A lone tryptophan sits on one of the helices that form the binding site on this target, an archaeal UPF0033 domain-containing protein. The site also presents a nonpolar patch of proline, methionine and valines, and a charged stretch of lysine, arginine and aspartates. The binder is a nanobody. All structures and outcomes here are computed predictions, and none has been checked at the bench.

Target sequence: MTFEDTPTETLDAKGLNCPMPVVEAKRAVDDLDDGDVLEVVATDPGSVNDVAGWADNTPGVELEAQDEDETGGDTSSSDEPTRTIYTHYVRKTE

Starting nanobody: EVQLVESGGGVVQPGGSLRLSCAASGFTDDNPYGYWYRQAAGIERELIAAIFGRGYPLYVDSVKGRFTISRDNSENTMYLQMNSLRAEDTGLYYCARDDSYYSSRSPEEGYIWGQGTLVTVSS

The two are predicted to dock like this:
Amino acid sequence: MTFEDTPTETLDAKGLNCPMPVVEAKRAVDDLDDGDVLEVVATDPGSVNDVAGWADNTPGVELEAQDEDETGGDTSSSDEPTRTIYTHYVRKTE
Amino acid sequence: EVQLVESGGGVVQPGGSLRLSCAASGFTDDNPYGYWYRQAAGIERELIAAIFGRGYPLYVDSVKGRFTISRDNSENTMYLQMNSLRAEDTGLYYCARDDSYYSSRSPEEGYIWGQGTLVTVSS
Repeated sequence: MTFEDTPTETLDAKGLNCPMPVVEAKRAVDDLDDGDVLEVVATDPGSVNDVAGWADNTPGVELEAQDEDETGGDTSSSDEPTRTIYTHYVRKTE
Repeated sequence: EVQLVESGGGVVQPGGSLRLSCAASGFTDDNPYGYWYRQAAGIERELIAAIFGRGYPLYVDSVKGRFTISRDNSENTMYLQMNSLRAEDTGLYYCARDDSYYSSRSPEEGYIWGQGTLVTVSS
């Protein structure tokens, strides 16, 4: 399912280990206006559960979508590492 | 004046348990989140656990399954239950809250910190 709104801000949380993507996302959302959407870009797979659980348990924060994508695309015969990018779309609702 | 006060530190053998408390006072509104940090000798403070929202806990990998963060909002107190302690867990443990009502942008900058409680894990 494609997230249809353009995010208001993007938080670069690549390379951060959990729970830091949520710590940073919480601080970023606190600075948004009601109705704004934060795009959180992370590489730690634990962020999927952490962001979802945080949003589910925090009044005023809603998880709109989560996507994953792989950098580099093609894994055939390459020595270059691929990594999964996890993108979380979080709306400030209060 | 806002304050955080840690307690419950002590000396324990490897494999033992301790429960730390962080009592908050002087805050004028309900703050549903908080952090535990620790500092070993020669190392910068590191976040080890956080609790957000209506009590959702988060942990660094090194303590998952061994430590449990919790809180009692009616007593304005946050807890850290530490089980299966290891020598590497030795350090000064701090609780913290974000002072972001005034828009601090940096992690740890502008936090309200306690004075720390010492945990020593030794044979």

Numbering runs sequentially along each chain and follows no antibody scheme. At the start, the binder's CDR2 covers the target's V22 and W54, framework L47 rests on target P19, CDR1 Y33 hydrogen-bonds to target K26, and CDR3 serines hydrogen-bond to target R27. Every replacement is in the binder, and each variant is built on and compared with the baseline, the best design so far.

D98->Y with Y111->F reduces predicted binding. Both CDR3 residues make only glancing contact in the baseline, D98 with the target's K26 and R27, and Y111 with its V23 and R27. The variant has no reliable pose. Removing an acid near basic residues may be costly, but the two replacements cannot be separated.

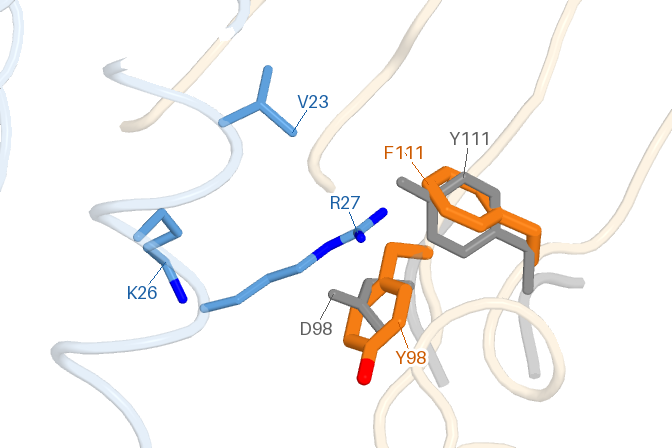
D98->Y and Y111->F, with old side chains in gray, new ones in orange, and target V23, K26 and R27 in blue. Throughout, dashed lines are the polar contacts of just the one model drawn; a bond that most other predictions lack is treated as absent in the text.

Y59->N, in CDR2, underperforms in silico. The tyrosine only grazes target C18 and P19, yet with asparagine the binder cannot be placed with confidence. Such light contact does not explain the loss.

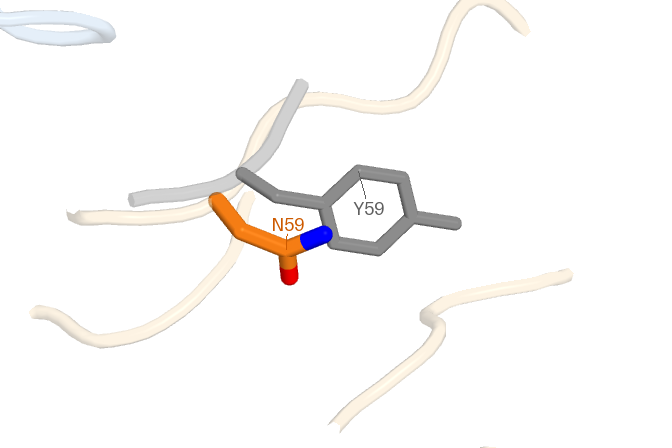
Y59->N, with no target residue near enough to draw.

With S100->T, predicted binding is essentially unchanged. Neither side chain at this CDR3 position keeps a contact with the target, and the serine stays.

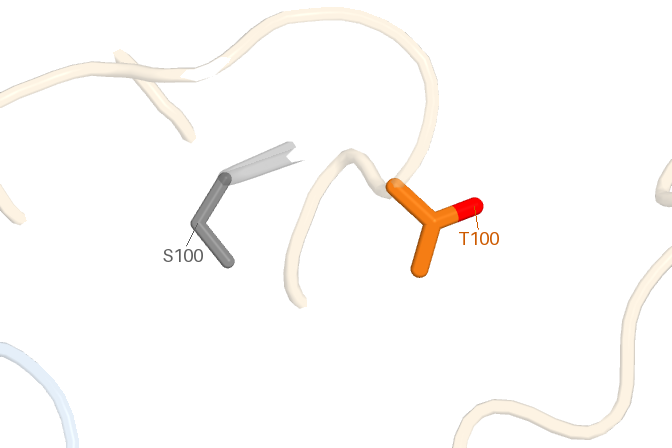
S100->T, with the old binder laid onto the new pose and no target residue in range.

Pairing R54->H with L58->N in CDR2 sharply reduces predicted binding. In the baseline, R54 lies against target P59 and forms a backbone-to-backbone hydrogen bond with target N57, while L58 covers the target's P19, V22 and D50. No dependable pose remains. A polar amide probably suits that largely nonpolar surface poorly, though the histidine may also contribute.

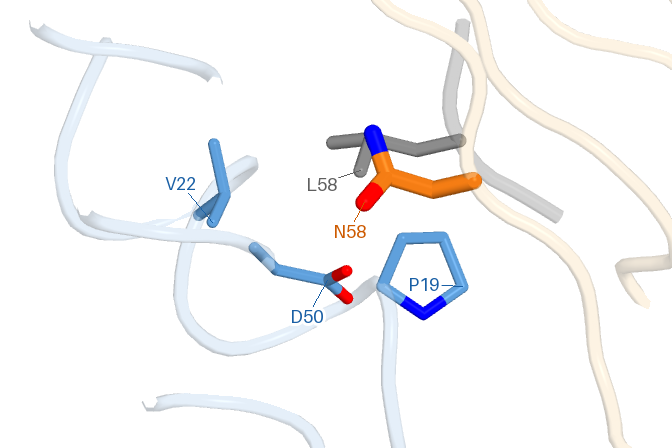
L58->N beside target P19, V22 and D50.

The CDR3 variant carrying D98->Y and R105->Y underperforms in silico. D98 skims target K26 and R27, R105 skims the same arginine, and with both replaced the binder's placement is uncertain. The shared D98->Y is a plausible link to the first variant's loss, but it is again accompanied by another change.

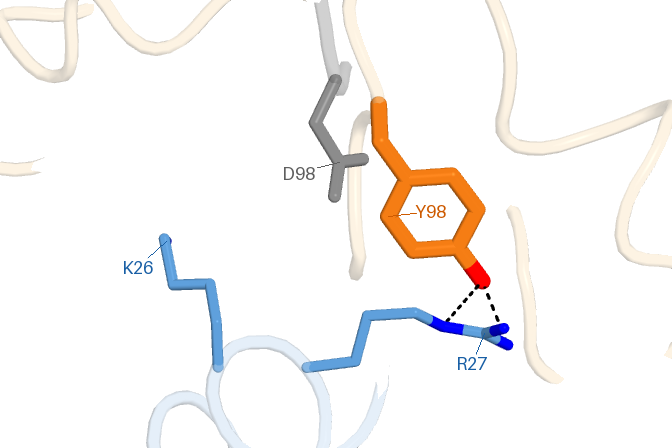
D98->Y beside target K26 and R27.

F52->D on its own greatly reduces predicted binding. This CDR2 phenylalanine nestles among the target's V22, V23, K26 and W54, spanning both helices, whereas the aspartate variant yields no trustworthy pose. The likely reason is that a short, charged side chain cannot fill the ring's space and is costly to strip of water.

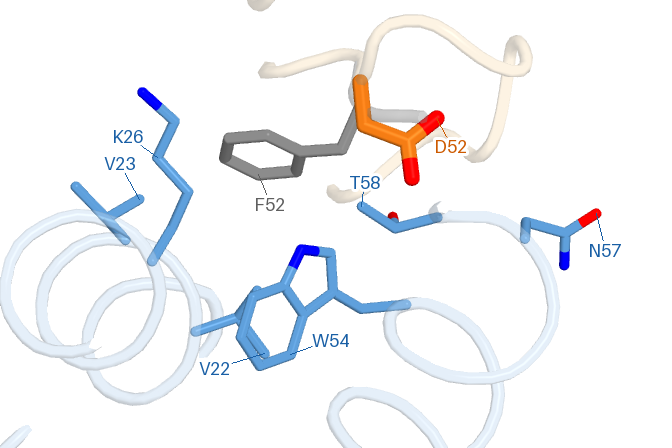
F52->D, laid onto the earlier pose, among target V22, V23, K26, W54, N57 and T58.

Y111->L performs about as well as the baseline in silico and is not kept. The tyrosine brushes target V23 and R27, and the leucine brushes only R27, so the aromatic ring appears to add little here.

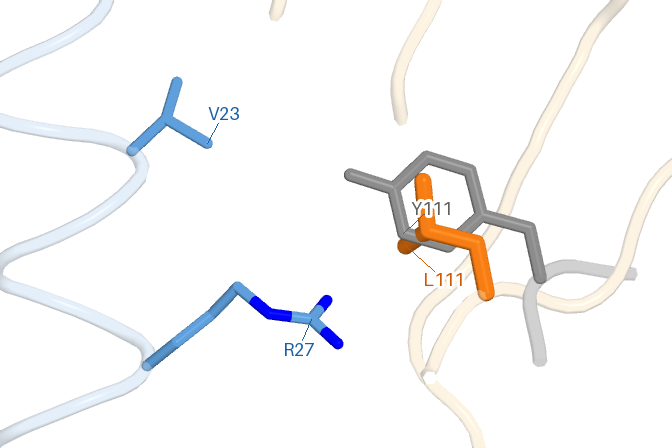
Y111->L near target V23 and R27.

When D98->K is combined with R105->K, predicted binding is strongly reduced. The original residues lie at the fringe of the target's K26 and R27 pair, and the variant has no well-defined pose. Position 105 keeps its charge while position 98 turns positive, so repulsion from that basic pair is a reasonable, unproven explanation.

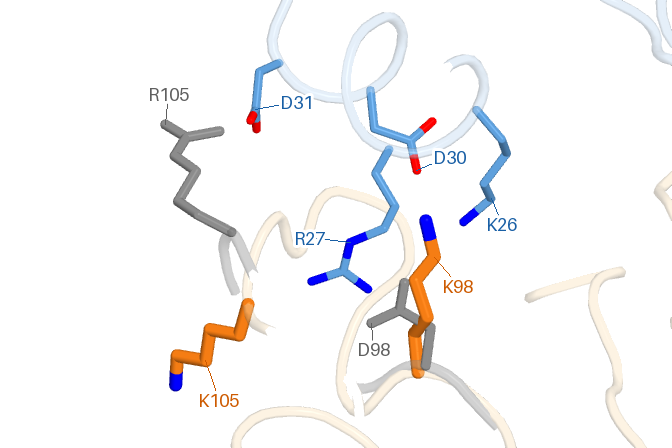
D98->K and R105->K, laid onto the earlier pose, with target K26, R27, D30 and D31.

Y56->E reduces predicted binding. The CDR2 tyrosine lies across target G53, W54 and N57, where glycine's lack of a side chain can leave room for a flat ring. Glutamate holds no lasting contact there. Its neighbours loosen too: binder F52 leaves target V23 and K26, and binder R54 loses its backbone bond to target N57.

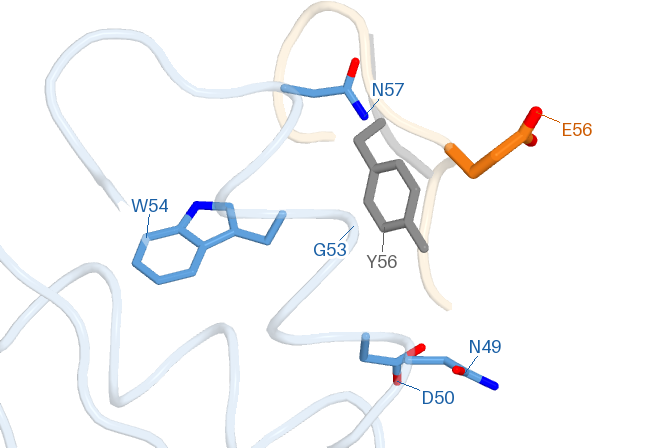
Y56->E with target N49, D50, G53, W54 and N57.

S100->P improves predicted binding and enters the baseline. Like serine, the proline has no persistent contact with the target, and the gains appear elsewhere. Binder Y33 hydrogen-bonds to target W54, while binder R105 forms a salt bridge with target E9 and leans on target A28. Proline restricts the backbone as threonine does not, so it may hold CDR3 in a favorable shape.

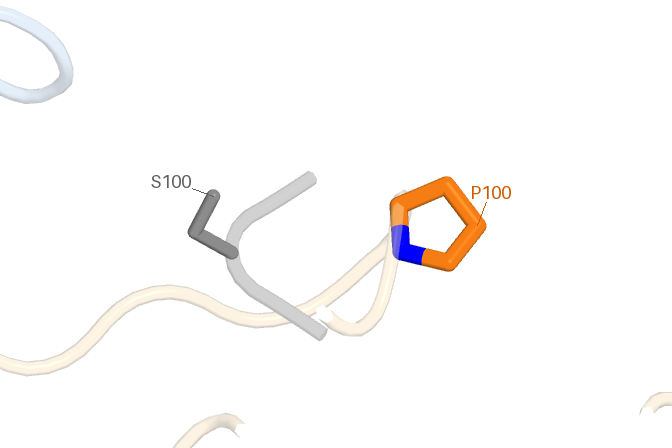
S100->P, with the old binder laid onto the new pose and no target residue close enough to show.

Together, F52->Y and R105->M underperform the new baseline in silico. Tyrosine retains the ring's contacts with target V22, V23, K26 and W54. Methionine gives up the arginine's salt bridges to target E9 and D31 and its packing on A28 and D31, merely grazing target R27. Binder S103 also loses a hydrogen bond to target D31. The lost polar contacts are the more visible explanation, although neither replacement is isolated.

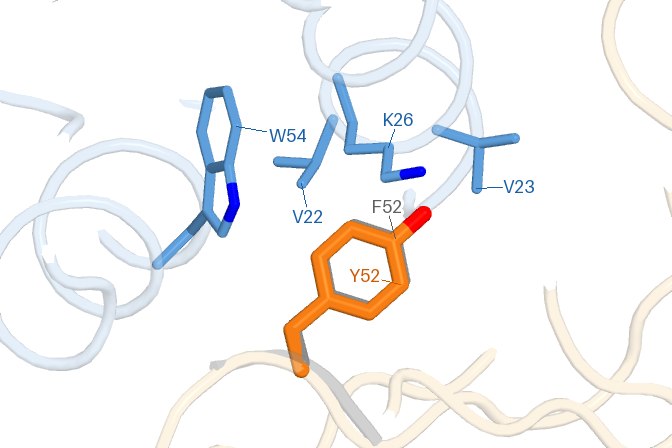
F52->Y among target V22, V23, K26 and W54.

Y56->S with D98->R leaves predicted binding much reduced. In this baseline, Y56 rests on target G53 and N57 and hydrogen-bonds to the backbone of target N49. D98 forms a salt bridge with target K26, despite lying near the like-charged target D30. The variant cannot be reliably positioned, and both the missing ring and the reversed charge could be responsible.

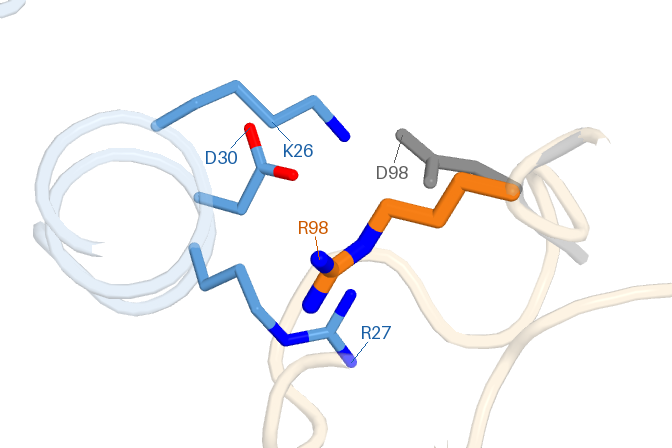
D98->R, laid onto the earlier pose, near target K26, R27 and D30.

Y56->K underperforms in silico. Lysine makes no stable contact in place of the tyrosine's with target N49, G53 and N57. As with glutamate, binder F52 slips from target V23 and K26 and binder R54 loses its backbone bond, although binder L47 gains target M20. Since opposite charges fare alike, the ring is probably what matters.

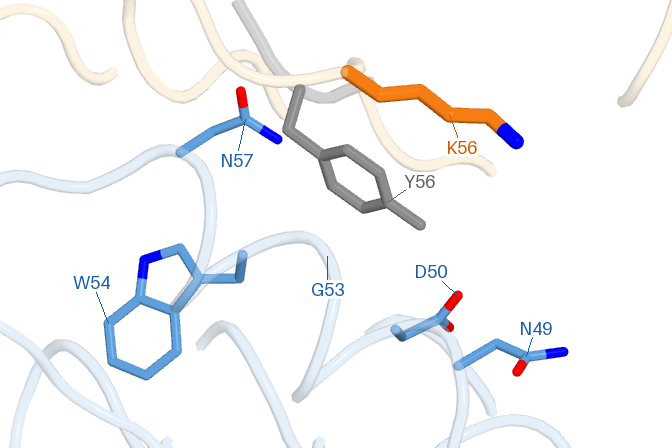
Y56->K with target N49, D50, G53, W54 and N57.

Y111->N outperforms the baseline in silico and is carried forward alongside P100. A faint contact with target V23 and R27 becomes a hydrogen bond to R27, whose guanidinium group is a natural partner for an amide oxygen. Binder Y35 now meets target V23, and framework Y37 and L47 meet target M20. These gains apparently outweigh the loss of hydrogen bonds from binder Y33 to target W54 and binder Y56 to target N49, and of binder R54's packing on target N57.

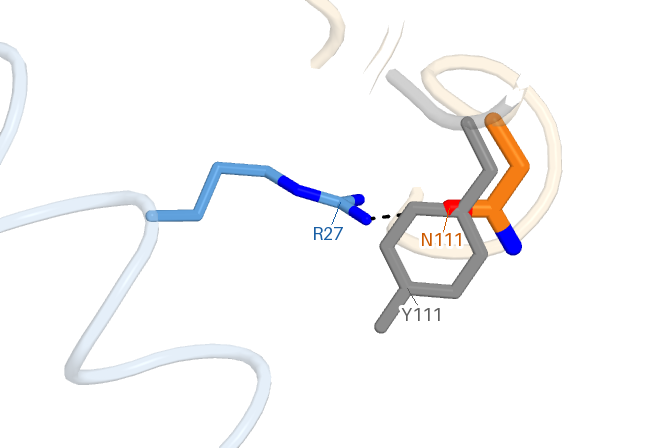
Y111->N beside target R27, with the old binder laid onto the new pose.

Making both Y33->K and Y59->T severely reduces predicted binding. Y33 lies along target K26, Y59 lightly touches target C18 and P19, and the variant gives no credible pose. One lysine facing another may be repelled, but Y59->N has already shown position 59 to be sensitive, so either replacement could matter.

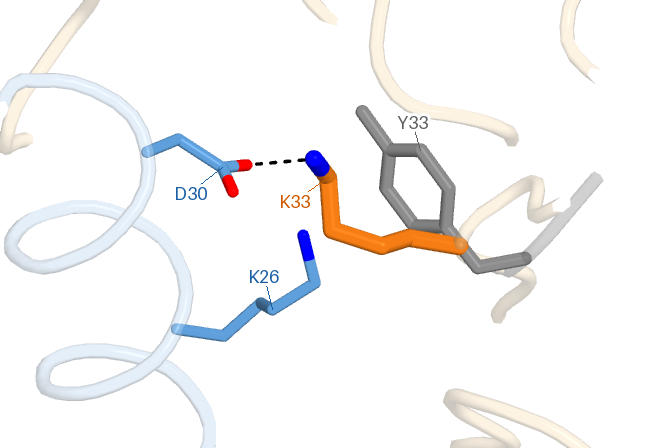
Y33->K near target K26 and D30.

N111->Q underperforms by a wide margin in silico. Glutamine is just one methylene longer, yet it loses the hydrogen bond to target R27 and finds no other steady partner, while binder Y37 comes off target M20. The amide's reach seems important. These changes do not fully explain the size of the drop, since tyrosine and leucine also lack that bond.

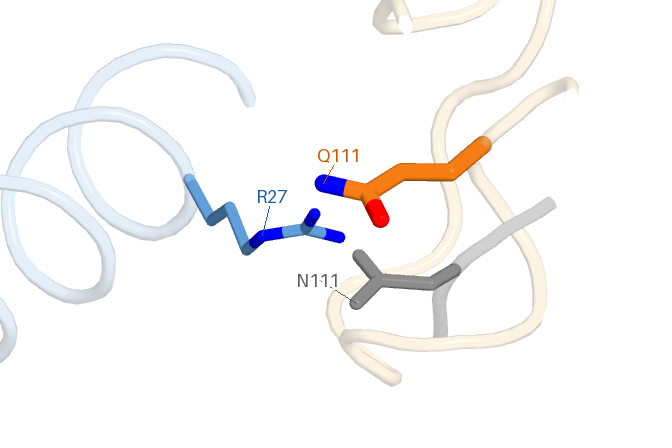
N111->Q beside target R27.

For F52->Y with S103->D, predicted binding is about level, and neither is retained. The ring stays on target V22, K26 and W54 but leaves V23, and CDR3 position 103 only skirts target D31 before and after. Binder R54 gains a hydrogen bond to the backbone of target D56, while binder Y37 loses target M20. Tyrosine seems tolerable at position 52, unless the two replacements offset each other.

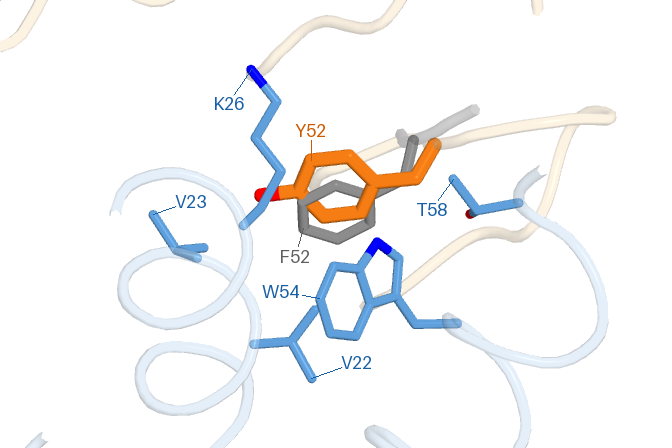
F52->Y with target V22, V23, K26, W54 and T58.

R54->Y with L58->I improves predicted binding, and both join the baseline. The arginine by now rests only on target P59. Tyrosine keeps that contact, packs against target N57 and restores the backbone hydrogen bond to it. Isoleucine covers target P19, V22 and D50 just as leucine does, and binder A50 now reaches P19. Unlike the earlier histidine and asparagine pair, this one keeps position 58 nonpolar and may seat CDR2 more closely, but neither replacement can claim the gain alone.

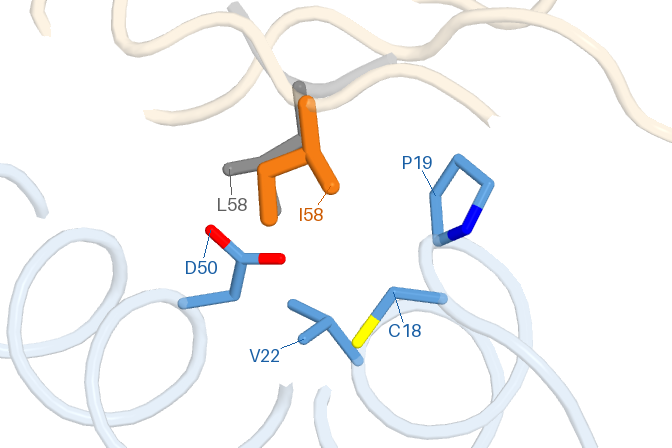
L58->I beside target C18, P19, V22 and D50.

The best design carries R54->Y, L58->I, S100->P and Y111->N. It far outperforms the start in silico, and its interface is modelled with confidence.

Final nanobody: EVQLVESGGGVVQPGGSLRLSCAASGFTDDNPYGYWYRQAAGIERELIAAIFGYGYPIYVDSVKGRFTISRDNSENTMYLQMNSLRAEDTGLYYCARDDPYYSSRSPEEGNIWGQGTLVTVSS

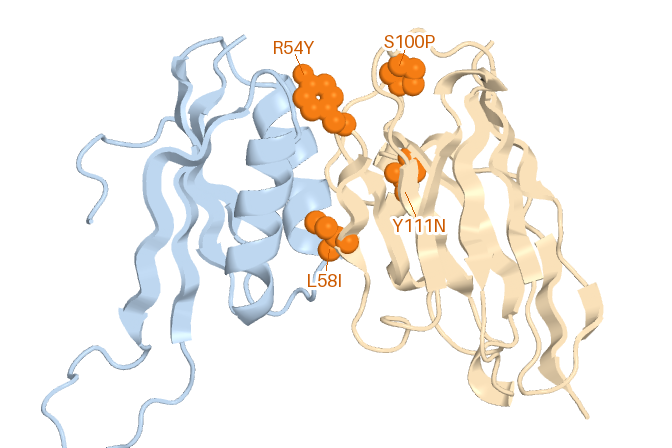
The whole final complex, with the target in pale blue, the binder in pale orange and side chains that differ from the start as orange spheres.

The predictions favor a binder whose CDR2 lays aromatic and aliphatic side chains across the target's helices. Position 52 needs a ring against target V22, V23, K26 and W54, and position 56 does best with tyrosine over target G53, W54 and N57. Tyrosine at 54 and isoleucine at 58 are favored as a pair. Around them, binder Y33, Y35, Y37, L47 and A50 extend the packing over target P19, M20, V23 and K26.

On the charged side of the site, the predictions favor a polar CDR3, with asparagine at 111 to hydrogen-bond to target R27 and proline at 100, probably for loop shape. Aspartate at 98 forms salt bridges with target K26 and R27 in the final model and is worth keeping, as is arginine at 105, although both are only ever replaced in pairs. The changes to avoid are aspartate at 52, either charge at 56, glutamine at 111 and loss of the tyrosine at 59. Paired variants also argue against a polar residue at 58 and a positive charge at 33 or 98.